Engineer: The target is protein translation factor SUI1 homolog, from Candidatus Aenigmatarchaeota archaeon: MAEKIGVCPTCGLPLDICTCKVIEREARKIKIYTTTRKFGKPVTLIEGIDDRSVKPVLKNLKQKLACGGSYKDNKIELQGNHTQKAKEILIKLGFDKEMIEEG

The starting antibody Fv, numbered sequentially along each chain, is: VH: EVQLQQSGVELVRAGSSVKMSCKASGYFVAIYATNWVKQRPGQGLEWIGYNDPYYGKTTYNEKFKGKTTLTVDKSSNTAYMQLRSLTSEDSAVYFCARGSSPGTNNILDYWGQGTTLTVSS VL: DIQMTQIPSSLSASLGDRVSISCRASQDIGIALNWYQQKPDGTIKLLIYFAEALQSGVPSRFSGSGSGTDYSLTISNLEQEDIATYFCQQTADDASTFGGGTKLEIK

In silico complex, binder last:
């Protein structure tokens, strides 16, 4: 019995060579992690928030966390170590907990 | 291009069940939540629930628990909603809609055209 | 459950007008508020998400504002194609709810 190779609903290529499913899965995820800047200062980075929603989301985060922040290189950057609290704020905004990965 | 194509008009007897389809193109149904929304004639929108097959999560509006079953067939890239024990109160248009990314499972960025269900006695 | 109260239930305005539709949540939902347009033929599309983010392909004459419990959708320079019913939706809970809708007509 010949095995049927399905086609990608996005690009039309055979599923065994297409990467669209992996790319779409990763694009759905939100990543939050802490890293260090100059002089050992911690910052919290958030990836996966789309460009159009960044203004309201960043404003809400800065207000709730009482911290500075900016958006560059497709990442929200918050001053300080806020990984857990930022995750809690995003969940309260309606993001699914399972969508958010902590680094 | 993202599209959701729903099954056509359904005319069914009271007491029976119906299963509606929502075929997705332009994305994988297995990765996104599919939401279902009820609209009775001349009335507003009522959220039924969503199925998120990626996380294995189904959430129902409490009003529709026991009434509905939400499923996905990954091989055909199609979501389904089954309604059981139909009454005239179930006569409505039913929409499927995709939960967005990076939004929540129930920010609905693309909608199907709706399936009209008429329940007869 | 979070209740969404939408005012007015219907609205009549002239071409070129500016109108606003309000939506109130029974509790603080932050920015987890979206707006949808349902055309007379029954088709539905997303207009605004996270209270003020404009969905791709939506004309800039649509804007959203608000946070906490009070929100508005503003349509400037009304056009004939804006004849529709508009719904707000909260997504702060896993079990989302819609407002009752606002039917907009052009007189």
């Amino acid at each position: 019995m010949a095995e049927k190779i399905g086609v990608c609903p996005t690009c039309g290529l055979p599923l065994d060579i297409c990467t669209c499913k992996v790319i779409e899965r990763e694009a759905r995820k939100i990543k939050i992690y802490t890293t260090t800047r100059k002089f050992g200062k911690p910052v919290t980075l958030i990836e996966g928030i789309d460009d159009r929603s960044v203004k309201p989301v960043l404003k809400n985060l800065k207000q709730k966390l009482a911290c500075g922040g900016s958006y560059k290189d497709n990442k929200i950057e918050l001053q300080g170590n806020h990984t857990q609290k930022a995750k809690e704020i995003l969940i309260k905004l309606g993001f699914d907990k399972e969508m958010i990965e902590e680094g | 291009e993202v599209q959701l194509q729903q099954s056509g008009v359904e005319l069914v007897r009271a007491g029976s069940s119906v299963k509606m389809s929502c075929k997705a193109s332009g994305y994988f149904v297995a990765i996104y939540a599919t939401n279902w929304v009820k609209q009775r004639p001349g009335q507003g929108l009522e959220w039924i629930g969503y199925n998120d097959p990626y996380y294995g999560k189904t959430t129902y509006n409490e009003k529709f628990k026991g009434k509905t079953t939400l499923t996905v067939d990954k091989s055909s890239n199609t979501a389904y909603m089954q309604l059981r024990s139909l009454t005239s109160e179930d006569s409505a248009v039913y929409f499927c809609a995709r939960g967005s990314s990076p939004g929540t499972n129930n920010i609905l960025d693309y909608w199907g055209q709706g399936t009209t269900l008429t329940v007869s006695s | 459950d979070i209740q969404m109260t939408q005012i007015p239930s219907s609205l009549s305005a002239s071409l070129g007008d500016r109108v606003s539709i309000s939506c109130r949540a029974s509790q603080d939902i932050g920015i987890a508020l979206n707006w949808y347009q349902q055309k007379p033929d029954g088709t539905i599309k997303l207009l605004i998400y996270f209270a003020e983010a404009l969905q791709s392909g939506v004309p800039s004459r649509f804007s959203g504002s608000g946070s906490g419990t009070d929100y508005s959708l503003t349509i400037s320079n009304l056009e004939q194609e804006d004849i529709a019913t508009y719904f707000c939706q909260q997504t702060a809970d896993d079990a989302s709810t819609f407002g009752g809708g606002t039917k907009l007509e052009i007189k």

Analyst: Every structure and effect on binding here is a computational prediction, not a measurement.

Engineer: How does the light A92S mutant fare against the starting design?

Analyst: It is predicted to fare better and becomes the best design so far. In CDR-L3, alanine only grazes target I91 and K92. Serine adds a hydroxyl and hydrogen-bonds to the K92 backbone, which likely explains the gain.

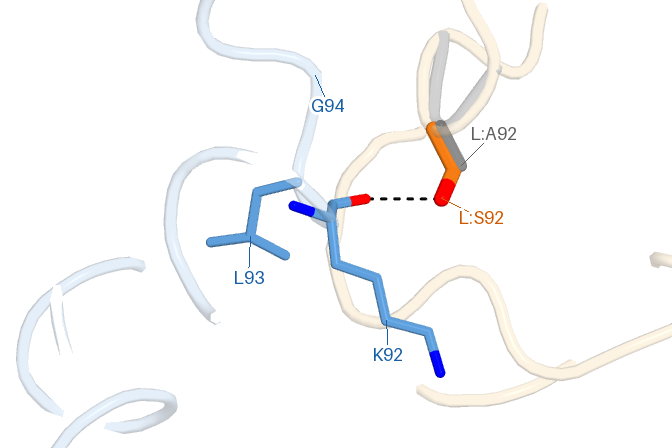
Light A92S beside target K92, L93 and G94, with the old side chain gray, the new one orange and target residues blue. Only one of the repeated predictions is pictured each time, with dashes for its possible hydrogen bonds; the text goes by what most predictions agree on, which may be fewer bonds.

Engineer: Do heavy S101E, light D28G and light A32T together improve or worsen binding?

Analyst: They worsen predicted binding. Heavy E101 trades packing on target R28 for a position near the like-charged D50, and light G28 loses the salt bridge to target K64. Light position 32 packs on target L93 either way. Either charge change could be responsible.

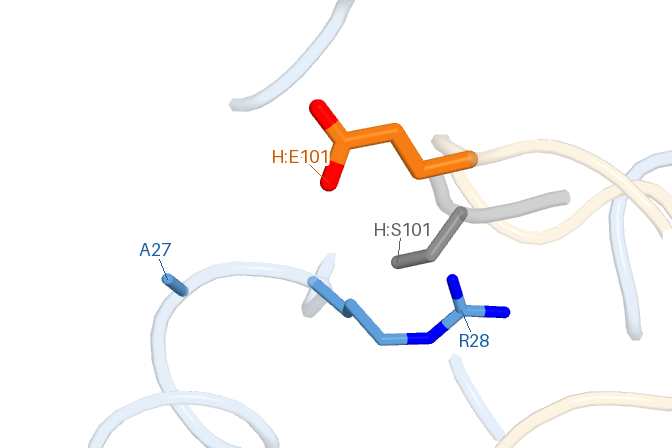
Heavy S101E with target A27 and R28.

Engineer: In which direction do heavy I31R, heavy G103M and light D28I push binding?

Analyst: Downward, in the prediction. Heavy R31 forms a salt bridge with target E24 but loses isoleucine's wider contacts, while heavy M103 packs on target R28, K29, I30, F95 and M99. Light I28 cannot pair with target K64, and the pose shifts, so the blame is hard to assign.

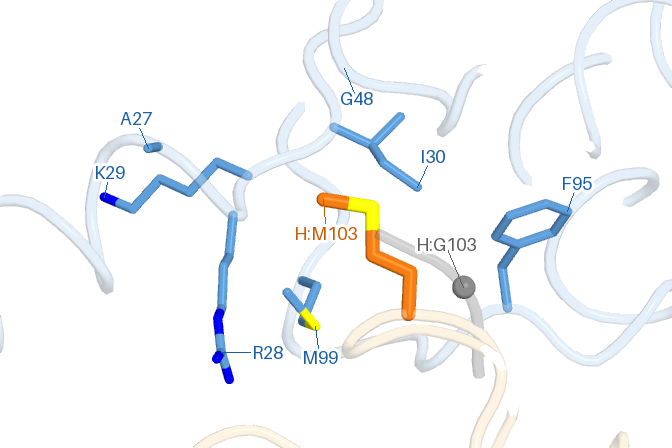
Heavy G103M with target R28, K29, I30, F95 and M99.

Engineer: How does light D28P compare with the best design so far?

Analyst: It is expected to fare worse. Proline removes this CDR-L1 salt bridge to target K64 and makes no lasting contact of its own. The lost charge probably matters, though proline may also constrain the loop.

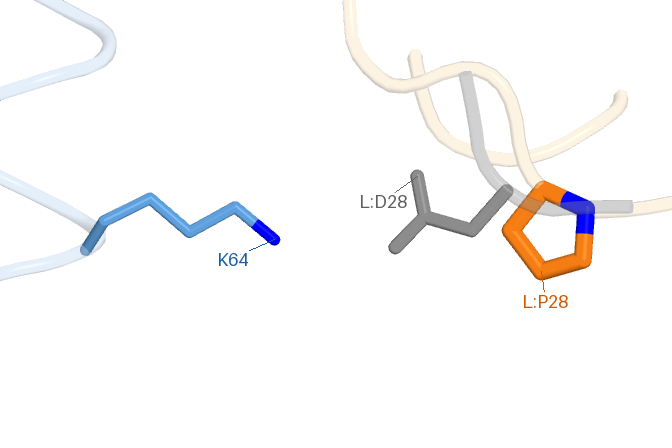
Light D28P with target K64.

Engineer: Does light S92G improve or worsen binding?

Analyst: It worsens modelled binding. Glycine has no hydroxyl, and the hydrogen bond to the target K92 backbone disappears, supporting that bond as the source of serine's advantage.

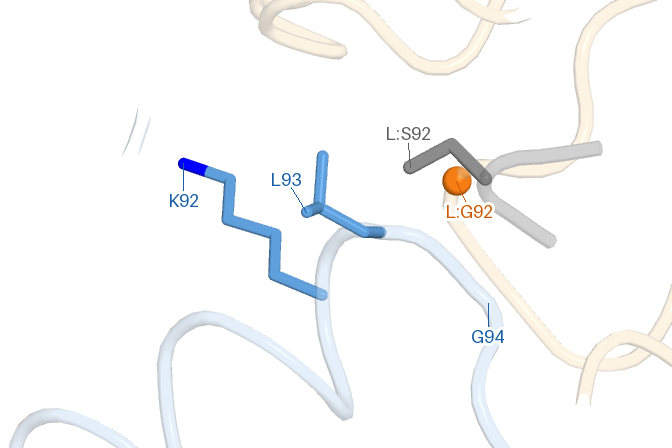
Light S92G with target K92, L93 and G94.

Engineer: Which way do heavy Y32F, Y50P and S101N push binding?

Analyst: Predicted binding stays about level, so they are not kept. Both heavy tyrosines have only marginal contacts to lose. Heavy N101 leaves target R28 to hydrogen-bond with D50 and S53, but the pose shifts and heavy F28 loses packing on target C8 and P9. Gains and losses may cancel.

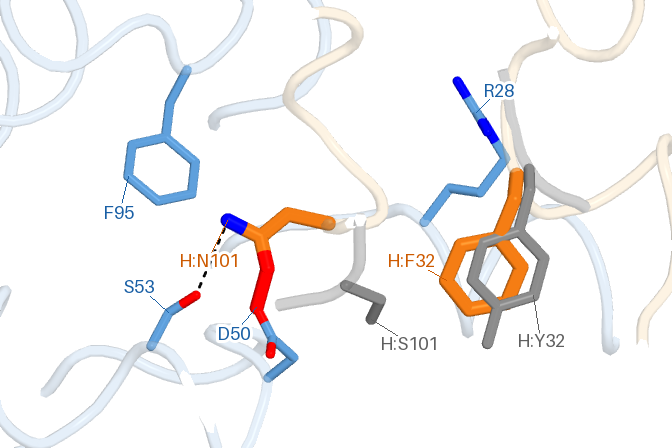
Heavy S101N and Y32F with target R28, D50, S53 and F95, the old binder laid onto the new pose.

Engineer: How does the light F50L mutant fare?

Analyst: Worse, by the prediction. The CDR-L2 phenylalanine packs on target S53, V57 and F95, whereas leucine reaches only S53 and P56. The broad ring seems to cover this largely hydrophobic patch better.

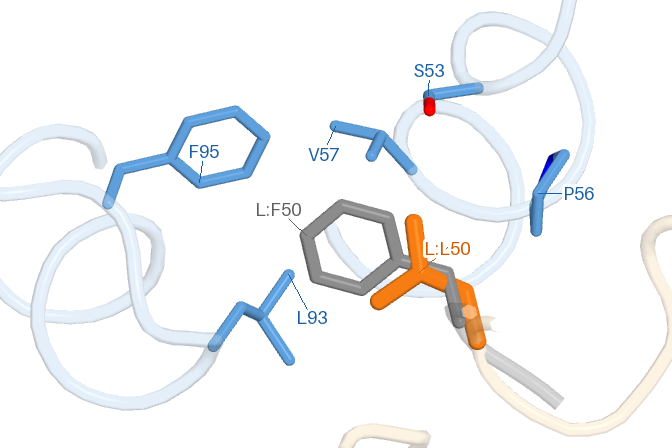
Light F50L with target S53, P56, V57 and F95.

Engineer: Does light Y49H improve or worsen binding?

Analyst: Neither; the prediction looks neutral, and tyrosine stays. This framework tyrosine hydrogen-bonds to target D50 and packs on S53. In a shifted pose, histidine hydrogen-bonds to S53 and packs on R52, so either polar ring appears to serve.

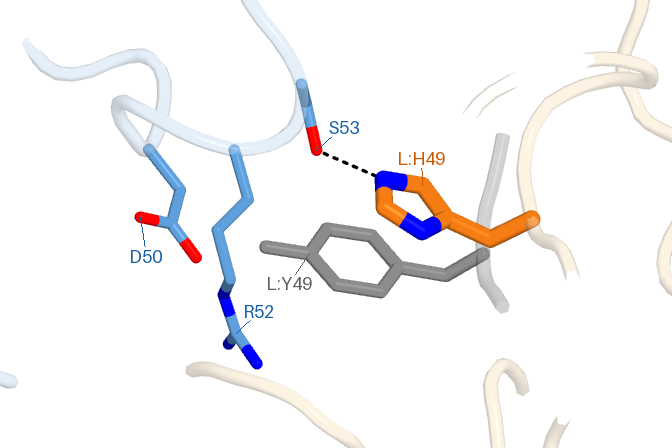
Light Y49H with target D50, R52 and S53.

Engineer: In which direction does heavy K57R push binding?

Analyst: Upward, as computed, making this the best design so far. Both residues form a salt bridge from CDR-H2 to target D96. Arginine's guanidinium may pair better with the carboxylate, but contacts elsewhere also rearrange, leaving the cause uncertain.

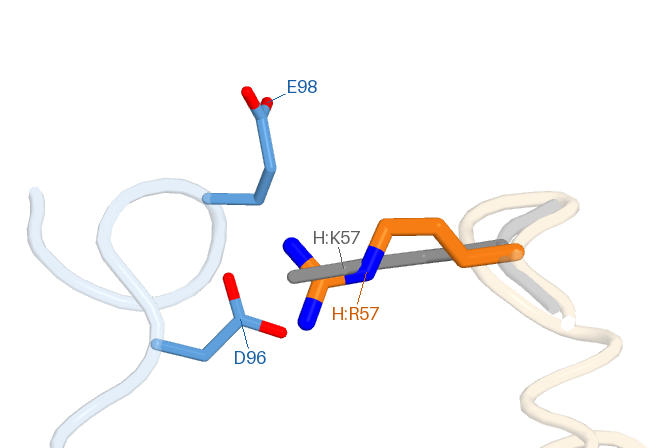
Heavy K57R with target D96 and E98.

Engineer: How does the heavy I31Y mutant fare?

Analyst: About equally in the prediction, so it is not kept. The CDR-H1 isoleucine packs on target K21, E24 and R25, with a backbone hydrogen bond to R28. Tyrosine packs only on C20. New contacts elsewhere, such as heavy Y54 on target R28, may compensate.

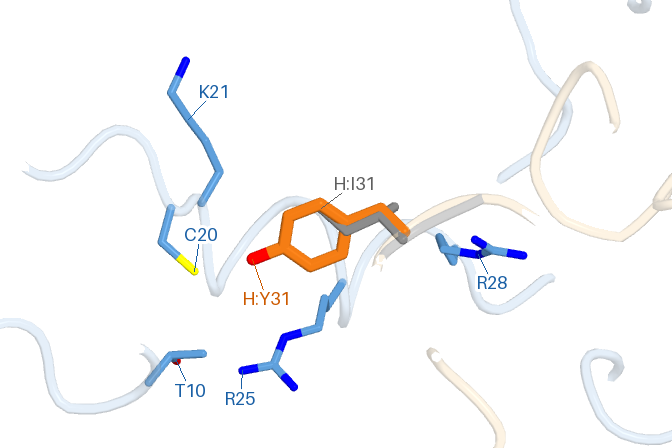
Heavy I31Y with target C20, K21, R25 and R28, the old binder laid onto the new pose.

Engineer: Do heavy F28S, heavy N105R and light S92A improve or worsen binding?

Analyst: They are predicted to worsen it. Heavy S28 gives up the ring's extensive packing around target P9, L15 and C20, and light A92 loses the hydrogen bond to target K92. Heavy R105 turns a hydrogen bond to target D96 into a salt bridge, but the pose shifts and no change's effect can be separated.

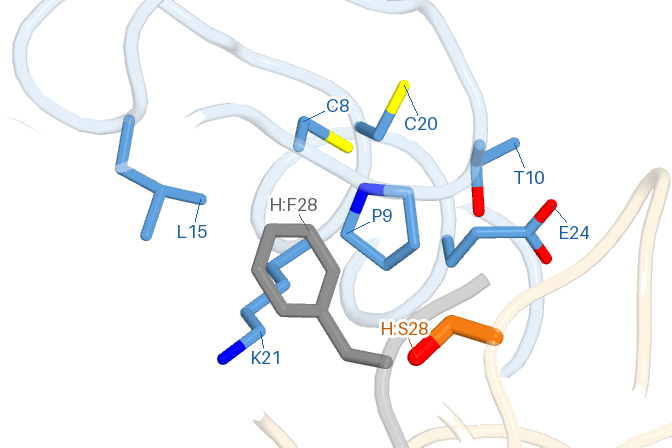
Heavy F28S with target P9, T10, L15 and C20.

Engineer: Where do heavy S100D, light D28N and light F50L take binding?

Analyst: Downward, as modelled. Heavy D100 gains a salt bridge to target R28. However, uncharged light N28 loses those to target K64 and K92, and light L50 holds only target F95, losing S53 and V57. Both light positions have suffered from single changes, making them plausible causes.

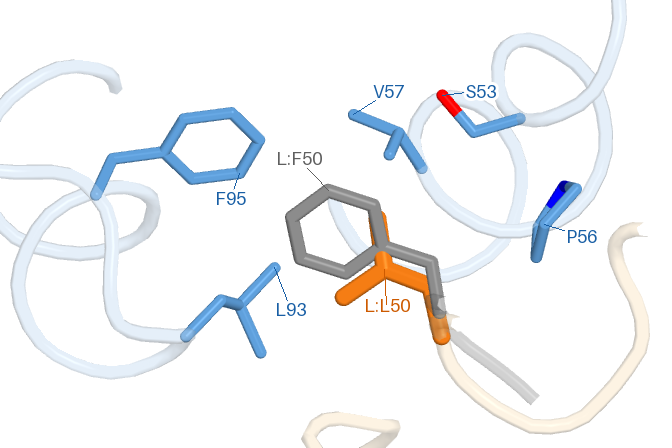
Light F50L with target S53, V57 and F95.

Engineer: How does the light G30Y mutant fare?

Analyst: It is expected to fare about equally and is not kept. The CDR-L1 glycine only brushes target N60 and L93, while tyrosine packs on K64, I89, K92 and L93. There is evidently room, but the added packing brings no clear net gain.

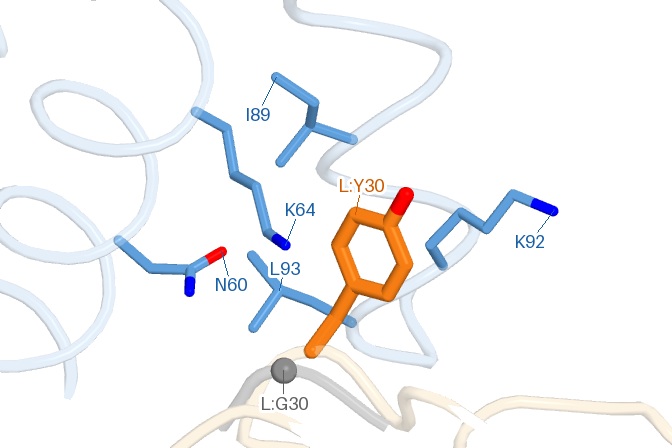
Light G30Y with target K64, I89, K92 and L93.

Engineer: Does light I31Y improve or worsen binding?

Analyst: It worsens computed binding. Isoleucine packs on target P56, V57, N60 and L93. Tyrosine keeps P56 and N60 but swaps the hydrophobic V57 and L93 for K59, suggesting that the compact aliphatic side chain fits better.

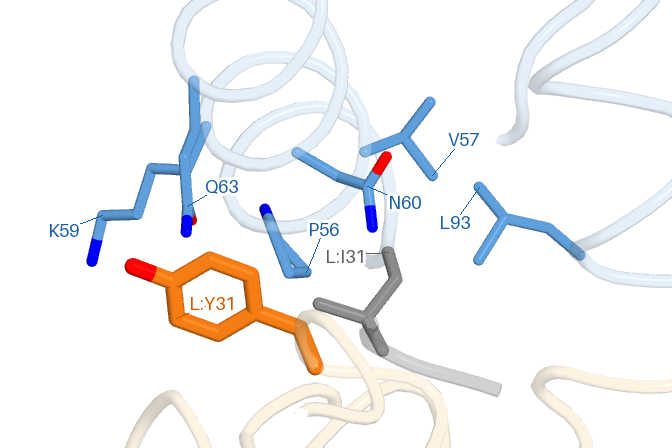
Light I31Y with target P56, V57, K59, N60 and L93.

Engineer: In which direction do heavy I31S, heavy T104L and light G30L push binding?

Analyst: Upward in the prediction, and all carry forward into the best design so far. Heavy S31 trades packing for a hydrogen bond to target E24. Heavy L104 offers target F95 a more hydrophobic partner, though threonine's backbone bond to target R28 goes. Light L30 packs on target K64, I89, K92 and L93, as tyrosine does without clear benefit. The pose also shifts, so no single change earns the credit.

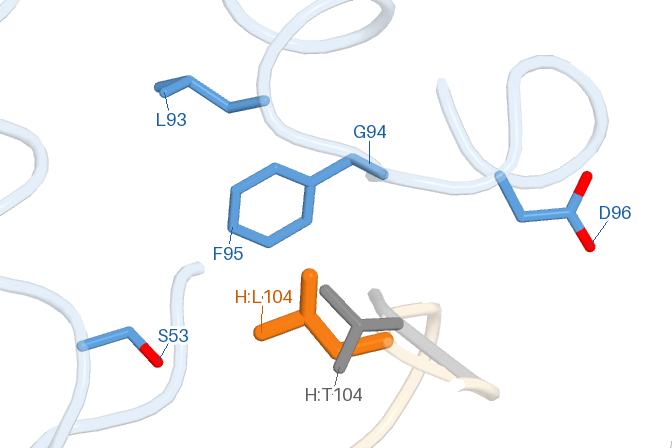
Heavy T104L with target L93, G94, F95 and D96.

Engineer: How does the light D28L mutant fare?

Analyst: It is predicted to fare worse. Aspartate forms salt bridges with target K64 and K92, whereas leucine just skims K92. No other contacts change, which points to the lost negative charge.

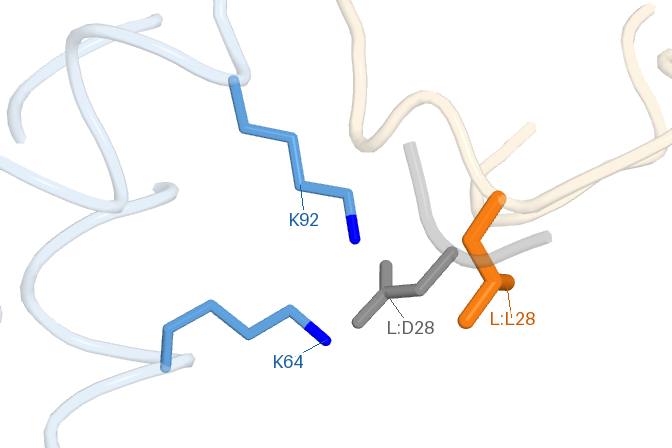
Light D28L with target K64 and K92.

Engineer: Does light F50I improve or worsen binding?

Analyst: It worsens predicted binding by a large margin. Isoleucine keeps target S53 and P56 but loses V57, L93 and F95. Like leucine, it apparently cannot span the patch, so hydrophobicity alone seems insufficient.

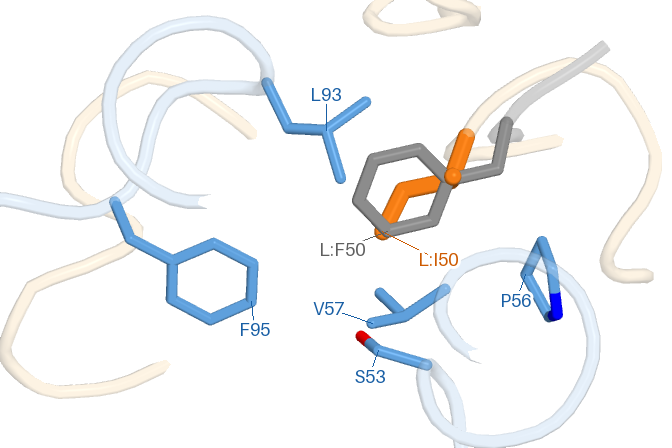
Light F50I with target S53, P56, V57, L93 and F95.

Engineer: Which way does light E52A push binding?

Analyst: Nowhere; modelled binding stays put, and glutamate remains. Alanine loses the CDR-L2 salt bridge to target K59 with nothing in its place, so that pairing seems to contribute little.

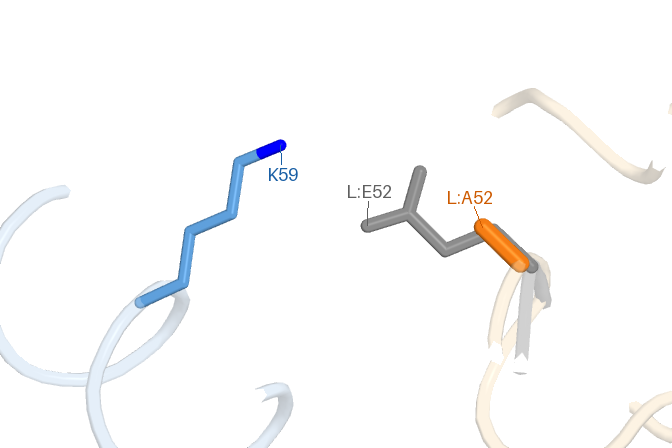
Light E52A with target K59.

Engineer: Which design is best overall?

Analyst: The one combining heavy I31S, K57R and T104L with light G30L and A92S. It is predicted to bind far better than the start, with a confidently modelled interface: VH: EVQLQQSGVELVRAGSSVKMSCKASGYFVASYATNWVKQRPGQGLEWIGYNDPYYGRTTYNEKFKGKTTLTVDKSSNTAYMQLRSLTSEDSAVYFCARGSSPGLNNILDYWGQGTTLTVSS VL: DIQMTQIPSSLSASLGDRVSISCRASQDILIALNWYQQKPDGTIKLLIYFAEALQSGVPSRFSGSGSGTDYSLTISNLEQEDIATYFCQQTSDDASTFGGGTKLEIK

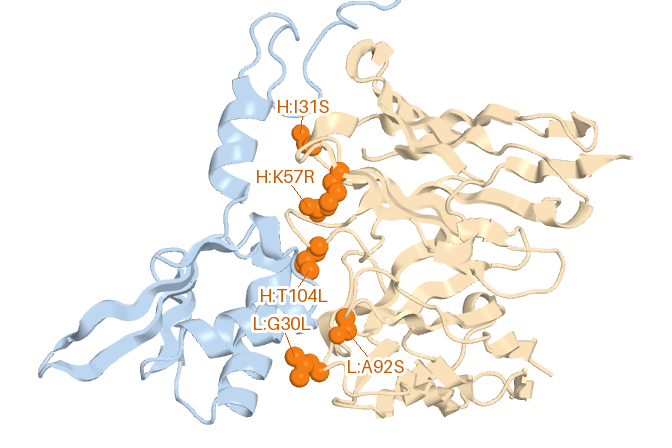
The final complex, with the target pale blue, the binder pale orange and side chains that differ from the start as orange spheres.

Engineer: What does this target want from a binder?

Analyst: The predictions favor covering the hydrophobic patch around target P56, V57, L93 and F95 with phenylalanine at light 50 and isoleucine at light 31. Nearby, they favor aspartate at light 28 for target K64 and K92, and serine at light 92 for the K92 backbone. Facing target D96, arginine at heavy 57 is preferred to lysine.

Leucines at light 30 and heavy 104 and serine at heavy 31 are supported only as a set. Heavy F28 still packs on target P9 and L15, though its own contribution is untested. Light 49 tolerates histidine, and light 52 tolerates alanine.

The predictions argue against removing the charge at light 28, putting tyrosine at light 31, shrinking light 92 or replacing the light 50 ring with an aliphatic side chain. Extra packing or another salt bridge does not by itself ensure better predicted binding.